# Nanobody design against a Marinobacter antibiotic biosynthesis monooxygenase

The target is an antibiotic biosynthesis monooxygenase from Marinobacter, or possibly one domain of it.

Target sequence: MIAREWKCRVPEAHSAGFTGYLYETGIKDSSATPGFLGAQIFRRSLPAKIELTLITYWDKLESIKAFAGNDISRARLYPEDEVYELEPDLSVQHYEVIEHQFSAEQRG

Starting nanobody, numbered sequentially along the chain: QVQLVESGGGLVQAGGSLRLSCAASGFTSRTPNSYWYRQAPGKEREWVAAIGRIFGIAEYADSVKGRFTISRDNAKNTVYLQMNSLKPEDTAVYYCYVILGKKYWGQGTQVTVSA

Folding the sequences together gives this model.
């Protein structure tokens, strides 16, 4: 299982709206791609900004290429990102998931 | 065309309450990502509150947290700002602002809080 990590920042005012936009674009497009296993959005406060982290889970690296193209290290950005004053990371990190443990009701 | 019409502004004494409304038209399904901003004379426009279209998550500026509540009625395409425990510092023109693909601003409604 592979985790794909993308980070960005938005003004606090746009955090709620962009979280919804991220679901409608990044998560929905990923979830329609064969090999997708799940997603999480993390949120933390920075000075005057909110950092959002999108984690997507995949069965293998090859499956990610159908979503992100041949250079999977590049972030896939969407046309309306500018209206949210998005500060995106342009690079994406990938991790082999060695182990995960959640309670039975939260297991993804 | 998208139109935003604010209402509910007025004169109120400190400690009082007002409810602002923003009626939106030209949207097809849900009330868009919606925001309240305000501008006091001689100051820059500042963000007050936001509500997200998809999850309904509400966010507030620190200066109004615990006193103001943003909400929406999707059936009426209307966003509300309930303002409680009003202070003279809340005196401003209040603007409705929405995002769905593009940015849209209302004309504003005056709120005046007397000491």
């Amino acid at each position: 299982m592979i985790a794909r990590e993308w980070k960005c920042r938005v003004p606090e005012a746009h955090s709620a709206g962009f979280t919804g936009y991220l679901y409608e674009t990044g998560i929905k497009d990923s979830s329609a791609t064969p090999g997708f296993l799940g997603a999480q959005i993390f949120r933390r406060s920075l000075p005057a900004k909110i950092e959002l982290t999108l984690i997507t889970y995949w069965d293998k690296l090859e499956s990610i290429k159908a979503f992100a193209g041949n250079d999977i290290s590049r972030a896939r950005l969407y046309p309306e990102d500018e209206v949210y004053e998005l500060e995106p990371d342009l690079s994406v990190q990938h991790y082999e998931v060695i182990e995960h443990q959640f309670s039975a009701e939260q297991r993804g | 065309q998208v139109q935003l019409v604010e209402s509910g502004g007025g004169l109120v004494q400190a400690g009082g309450s007002l409810r602002l409304s923003c009626a939106a038209s030209g949207f097809t399904s849900r009330t868009p990502n919606s925001y309240w901003y305000r501008q006091a004379p001689g100051k820059e426009r500042e963000w007050v509150a936001a509500i997200g279209r998809i999850f309904g998550i509400a966010e507030y500026a620190d200066s109004v947290k615990g006193r103001f509540t943003i909400s929406r009625d999707n059936a009426k395409n209307t966003v509300y700002l309930q303002m409680n425990s009003l202070k003279p510092e809340d005196t401003a023109v209040y603007y409705c602002y929405v995002i769905l693909g593009k940015k849209y601003w209302g004309q504003g409604t005056q709120v005046t809080v007397s000491a």

All structures and binding outcomes here are computed predictions, with no laboratory measurement behind them.

## 1. G52V and E59F

The first round makes two changes in the binder's CDR2, G52V and E59F, and the predicted effect is strongly negative. In the starting design, G52 lies just against the target's A16 and G17, while E59 forms a salt bridge with the target's R43. Valine may crowd the helix, and phenylalanine cannot pair with a charge. The variant has no reliable modelled pose, so either could be responsible. The starting design is kept.

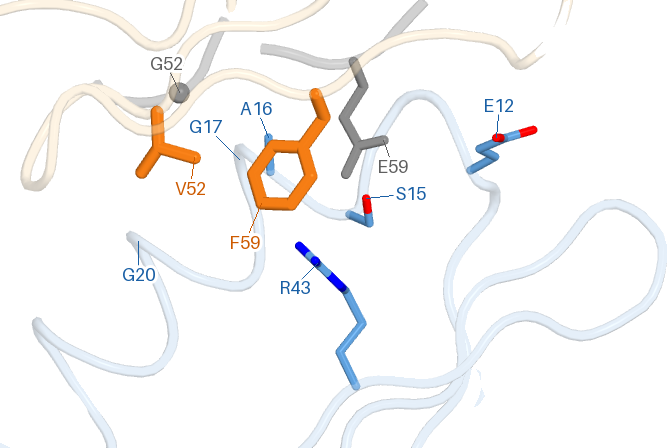
G52V and E59F near the target's A16, G17 and R43, with old side chains gray, new ones orange and target residues blue. Throughout, dashed lines are the polar contacts of just the one model drawn; a bond that most other predictions lack is treated as absent in the text.

## 2. Y35S and I57L

Y35S in CDR1 and I57L in CDR2 leave predicted affinity about level with the start. Y35 packs against the target's H14 and hydrogen-bonds to it, whereas the small serine only grazes the target's A13. Leucine at 57 shifts its contact from the target's A16 to T19. The tyrosine's bond appears dispensable, unless the two changes offset each other. Neither is retained.

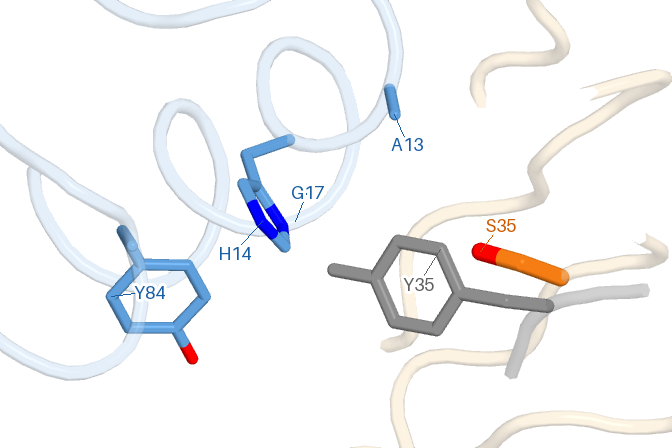
Y35S beside the target's A13 and H14.

## 3. F55L and E59K

Combining F55L and E59K in CDR2 is expected to reduce affinity sharply, and both are dropped. The ring of F55 covers the target's T19, G20 and Y23, a surface that leucine would probably cover less fully. Lysine at 59 would bring a positive charge to the target's positive R43. With no dependable pose for the variant, both explanations remain inferences.

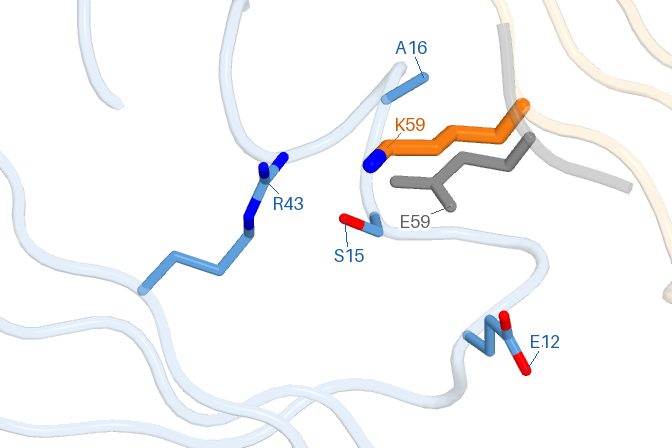
E59K near the target's S15, A16 and R43.

## 4. G101P

G101P, in CDR3, scores about the same as the starting design. The glycine brushes the target's E80, and proline makes equally faint contact with E80 and V83. This peripheral position seems to tolerate a stiffer backbone without profiting from it, and glycine stays.

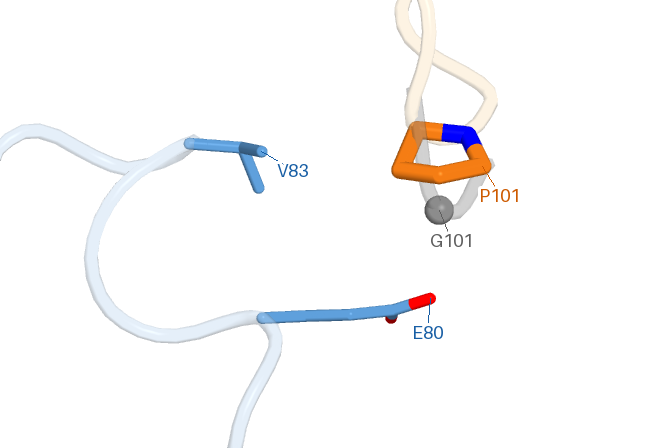
G101P next to the target's E80 and V83.

## 5. I54R and E59Y

With I54R and E59Y in CDR2, the nanobody is much less likely to bind, by the model, and neither change is adopted. I54 rests on the target's G20, Y23 and E24. Arginine might pair with E24, but it would replace compact hydrophobic packing with a long, charged chain. Tyrosine at 59 gives up the salt bridge to R43. The variant cannot be placed with confidence, and the two costs cannot be separated.

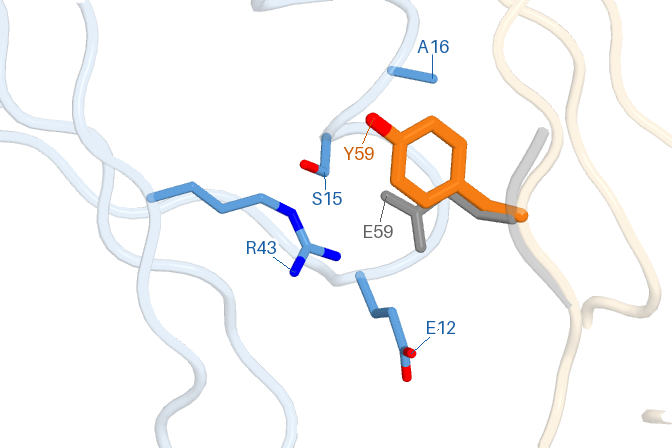
E59Y near the target's S15, A16 and R43, with the variant laid onto the earlier design's pose.

## 6. N33D and I57T

N33D in CDR1, together with I57T in CDR2, is expected to enhance affinity. Like asparagine, the aspartate lies against the target's G17 and hydrogen-bonds to its Y84, while threonine keeps the contact with A16. What is new is a hydrogen bond from the binder's R53 to Y84. A carboxylate may accept the tyrosine's hydroxyl more strongly than an amide does, but neither change is tested alone. Both carry forward into the best design so far.

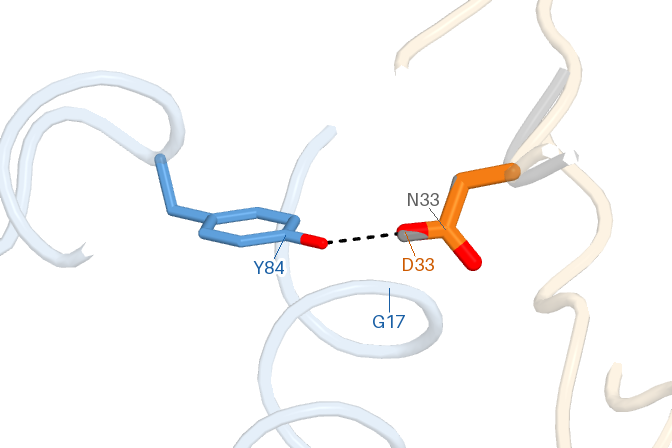
N33D with the target's G17 and Y84.

## 7. I54L and T57Y

The CDR2 pair I54L and T57Y scores far below the best design so far. Leucine meets the same target residues as isoleucine, namely G20, Y23 and E24. Tyrosine stays on A16 and even adds a hydrogen bond to the target's R43. These contacts do not account for the drop, and the pair is discarded.

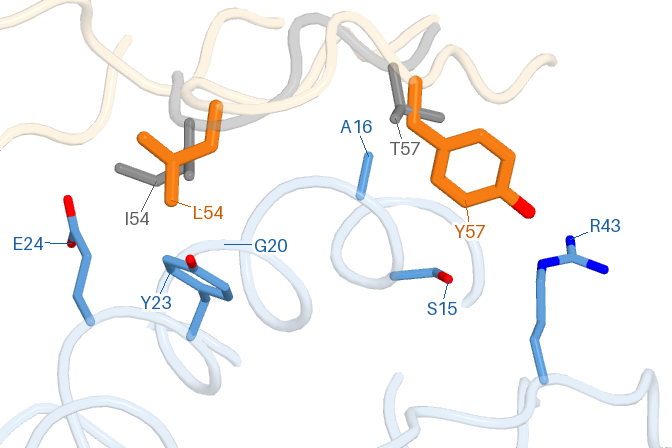
I54L and T57Y among the target's A16, G20, Y23, E24 and R43.

## 8. D33T

Made alone in CDR1, D33T has a strongly negative predicted effect. D33 sits on the target's G17 and bonds to Y84, whereas the threonine variant yields no trustworthy pose. Asparagine and aspartate share a shape that reaches the tyrosine's hydroxyl, and the shorter, branched threonine probably cannot reproduce that geometry. Aspartate remains.

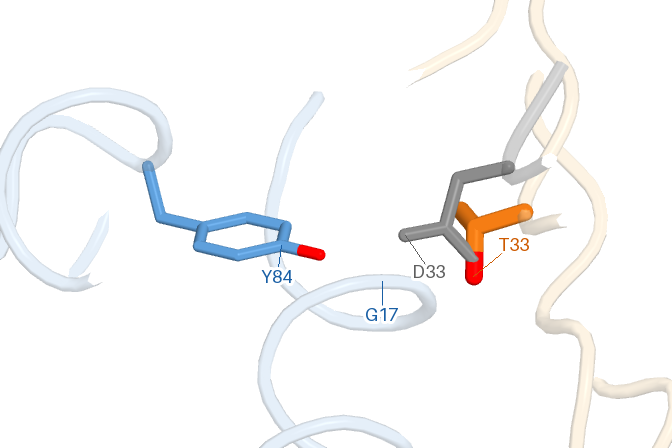
D33T with the target's G17 and Y84.

## 9. R53V and F55Q

R53V and F55Q, both in CDR2, are expected to reduce affinity greatly and are set aside. R53 links the target's E24, through a salt bridge, and Y84, through a hydrogen bond, and valine can make neither interaction. Glutamine replaces the ring lying over T19, G20 and Y23 with a flexible polar chain. The model finds no convincing pose, which either loss might explain.

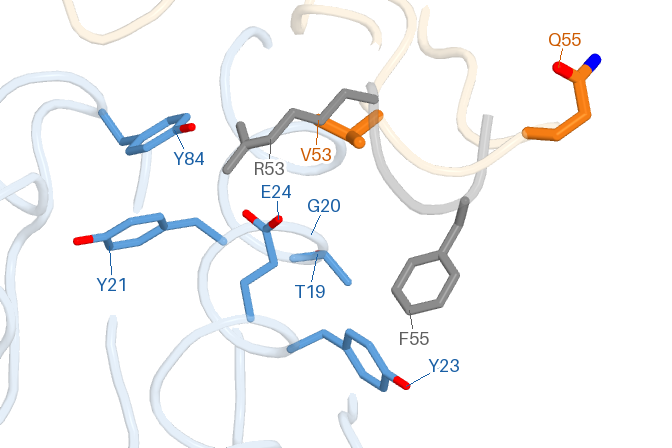
R53V and F55Q near the target's T19, G20, Y23, E24 and Y84, with the variant laid onto the earlier design's pose.

## 10. G52E and G101P

A variant carrying G52E in CDR2 and G101P in CDR3 is far less likely to bind, by the model, and is not pursued. Both glycines touch the target only lightly, G52 at A16 and G17, and G101 at E80 and V83. The variant has no reliable pose. Since G101P alone was neutral in round 4, G52E is the likelier cause, perhaps because there is no room for a side chain so close to the helix.

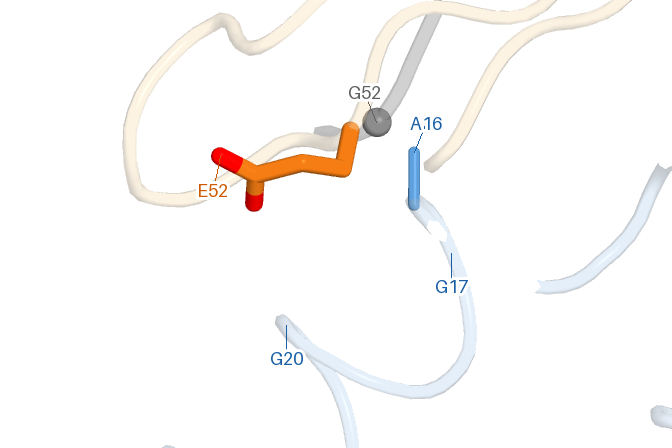
G52E against the target's A16, G17 and G20.

## 11. Y35I

The predicted effect of Y35I, a single change in CDR1, is positive. Isoleucine gives up the tyrosine's packing and hydrogen bond with the target's H14 and settles against A13.

Neighbouring contacts adjust as well. The binder's Y37 now meets A13, and its E59 packs against A16 and hydrogen-bonds to S15. An unfavorable approach between the binder's D62 and the target's E12 disappears, as does the bond from R53 to Y84. A smaller hydrophobic side chain plausibly lets the helix seat more closely, while offering packing that serine could not in round 2. Y35I joins the best design so far.

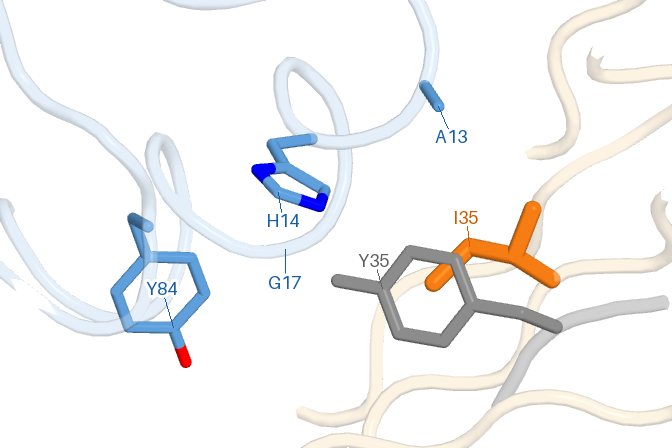
Y35I beside the target's A13 and H14.

## 12. A58P and K103S

A58P in CDR2 and K103S in CDR3 bring no clear shift in predicted affinity, and neither is kept. Position 58 has no stable target contact in either form. K103 lies along the target's V83 and forms a salt bridge with E85, whereas serine only skims V83. The binder's Y97 trades its hydrogen bond to H14 for packing, I99 leaves H14, and E59 loses its bond to S15. These interactions seem individually modest, the lysine's bridge perhaps because it is exposed to water.

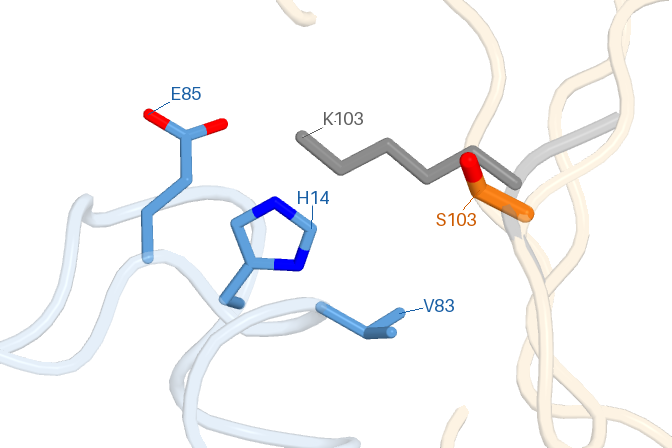
K103S near the target's H14, V83 and E85.

## 13. I51T and R53H

Changing CDR2 with I51T and R53H gives a design that scores far below the best design so far, and it is abandoned. I51 has only marginal contact with the target's A16, while R53 forms the salt bridge with E24. Histidine is shorter and mostly uncharged, so it would probably lose that bridge, although threonine at 51 could also disturb the nanobody's own packing. No credible pose is available to distinguish these possibilities.

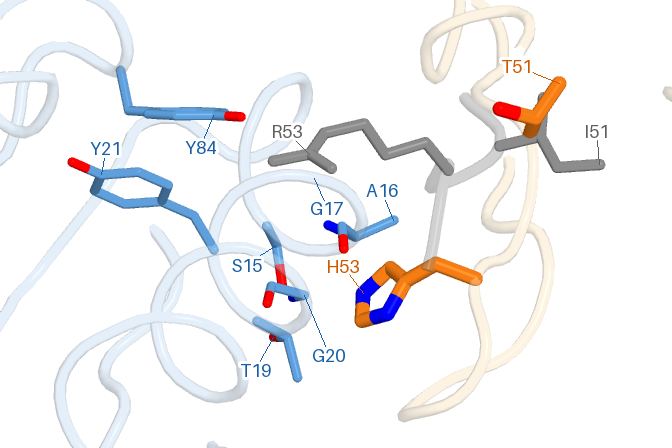
I51T and R53H near the target's A16, G17, G20 and Y84, with the variant laid onto the earlier design's pose.

## 14. I35Y and E59K

Reversing the CDR1 change with I35Y, while adding E59K in CDR2, is expected to reduce affinity severely. Tyrosine returns from A13 to the target's H14, and the binder loses the contact of Y37 with A13 and those of Y97 and I99 with H14. Lysine forfeits the glutamate's contacts with S15 and A16, and puts like charges together where the bridge to R43 had been. That repulsion probably compounds the cost of the tyrosine. I35 and E59 are retained.

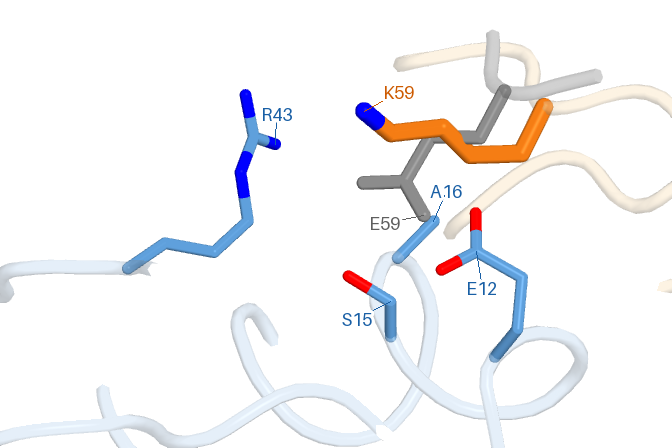
E59K near the target's S15, A16 and R43.

## 15. I54V and K103P

With I54V in CDR2 and K103P in CDR3, the predicted effect is roughly neutral. Valine preserves the isoleucine's packing on the target's G20 and E24. Proline loses the bridge to E85 and scarcely reaches V83, again suggesting that the lysine is optional. The binder's Y37 leaves A13, I99 leaves H14, and Y97 switches from bonding with H14 to packing against it. The best design so far is unchanged.

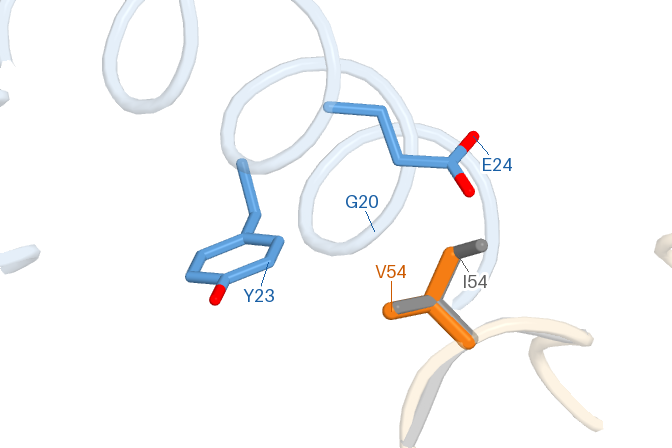
I54V over the target's G20, Y23 and E24.

## 16. A50I and F55S

A50I and F55S in CDR2 make the design much less likely to bind, by the model, so both are rejected. A50 just reaches the target's A13, and isoleucine may be too large for that gap. Serine removes the ring covering T19, G20 and Y23. The variant lacks a dependable pose, as did the earlier replacements of F55, though each came with a second change.

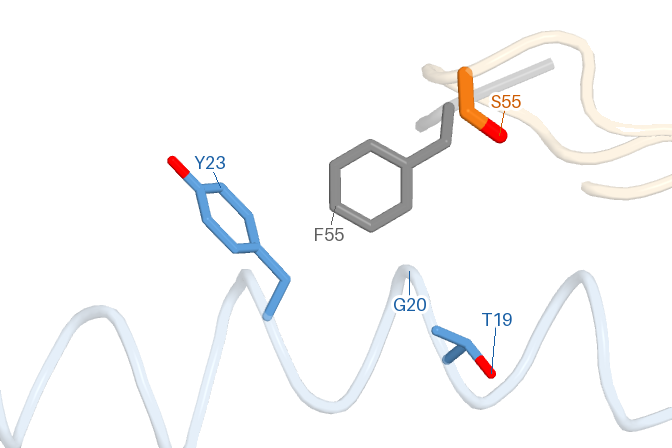
F55S near the target's T19, G20 and Y23, with the variant laid onto the earlier design's pose.

## 17. I35Y and K103P

Pairing I35Y in CDR1 with K103P in CDR3 has a negative predicted effect, and neither is taken up. Tyrosine again occupies the target's H14, while the bond from Y97 to H14 and the packing of I99 on H14 and Y37 on A13 are lost. Proline breaks the bridge to E85, and the binder's T57 gains a contact with A16. Because K103P was tolerated in round 15, the tyrosine is the more probable cause. The drop is milder than in round 14, consistent with an added penalty from E59K there.

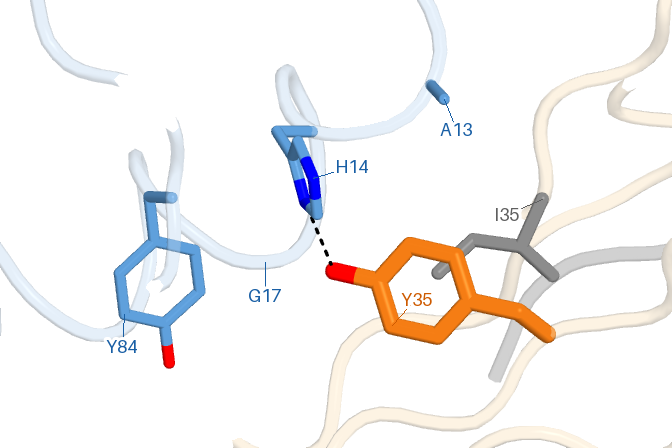
I35Y beside the target's A13 and H14.

## 18. R30K, I35V and I54V

R30K and I35V in CDR1, combined with I54V in CDR2, score above the best design so far. Neither residue at 30 holds a steady target contact. The valines keep the isoleucines' contacts, with the target's A13 at position 35 and with G20 and E24 at 54. The binder's Y97 adds packing to its hydrogen bond with H14. Smaller side chains may allow a closer fit, but no single change can be credited. All three are kept.

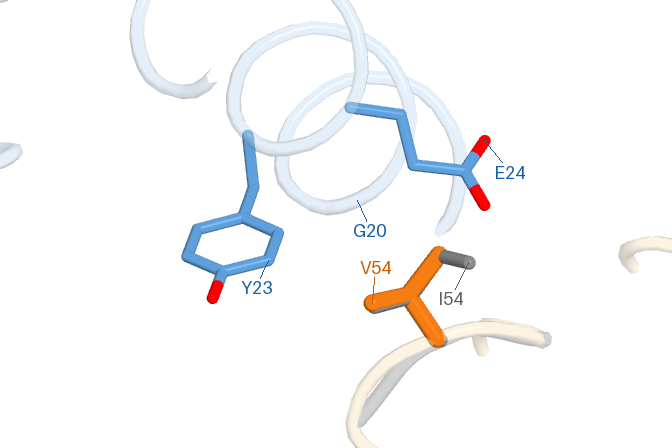
I54V over the target's G20, Y23 and E24.

## The final design and what the target favors

The best design overall comes from round 18. It carries R30K, N33D, Y35V, I54V and I57T, has a confidently modelled interface, and scores far above the start.

Final sequence: QVQLVESGGGLVQAGGSLRLSCAASGFTSKTPDSVWYRQAPGKEREWVAAIGRVFGTAEYADSVKGRFTISRDNAKNTVYLQMNSLKPEDTAVYYCYVILGKKYWGQGTQVTVSA

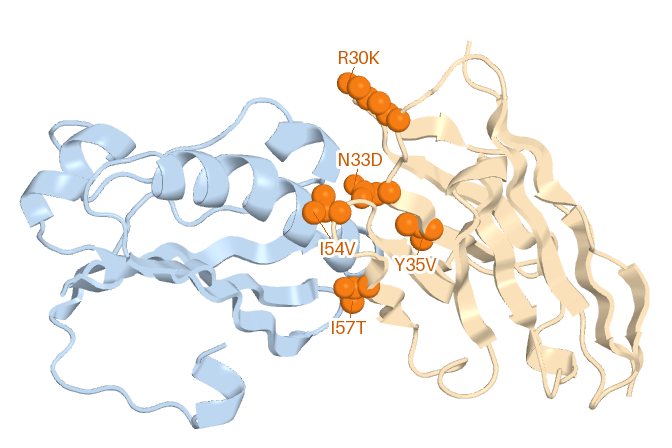
The final complex, with the target pale blue, the binder pale orange and the side chains that differ from the start as orange spheres.

The predictions favor a close fit along the target's helix from E12 to E24. The binder covers A13 with a compact, branched hydrophobic residue at 35, supported by Y37 and W47. Valine or isoleucine suits position 54, over G20 and E24, and phenylalanine at 55 covers T19, G20 and Y23. From CDR3, Y97 and I99 meet H14, with I99 also reaching V83 and Y84.

Around this packing, the predictions favor aspartate at 33 bonding to the target's Y84, arginine at 53 pairing with E24, and glutamate at 59 pairing with R43. Every variant replacing R53, F55 or E59 scores far lower, although always alongside another change. Binder positions 58, 101 and 103 appear more permissive.

The model disfavors threonine at 33, a return to tyrosine at 35 and, probably, a side chain at 52 or a positive charge facing R43. An extra hydrogen bond, such as tyrosine offers at 35 or 57, is no guarantee of higher predicted affinity.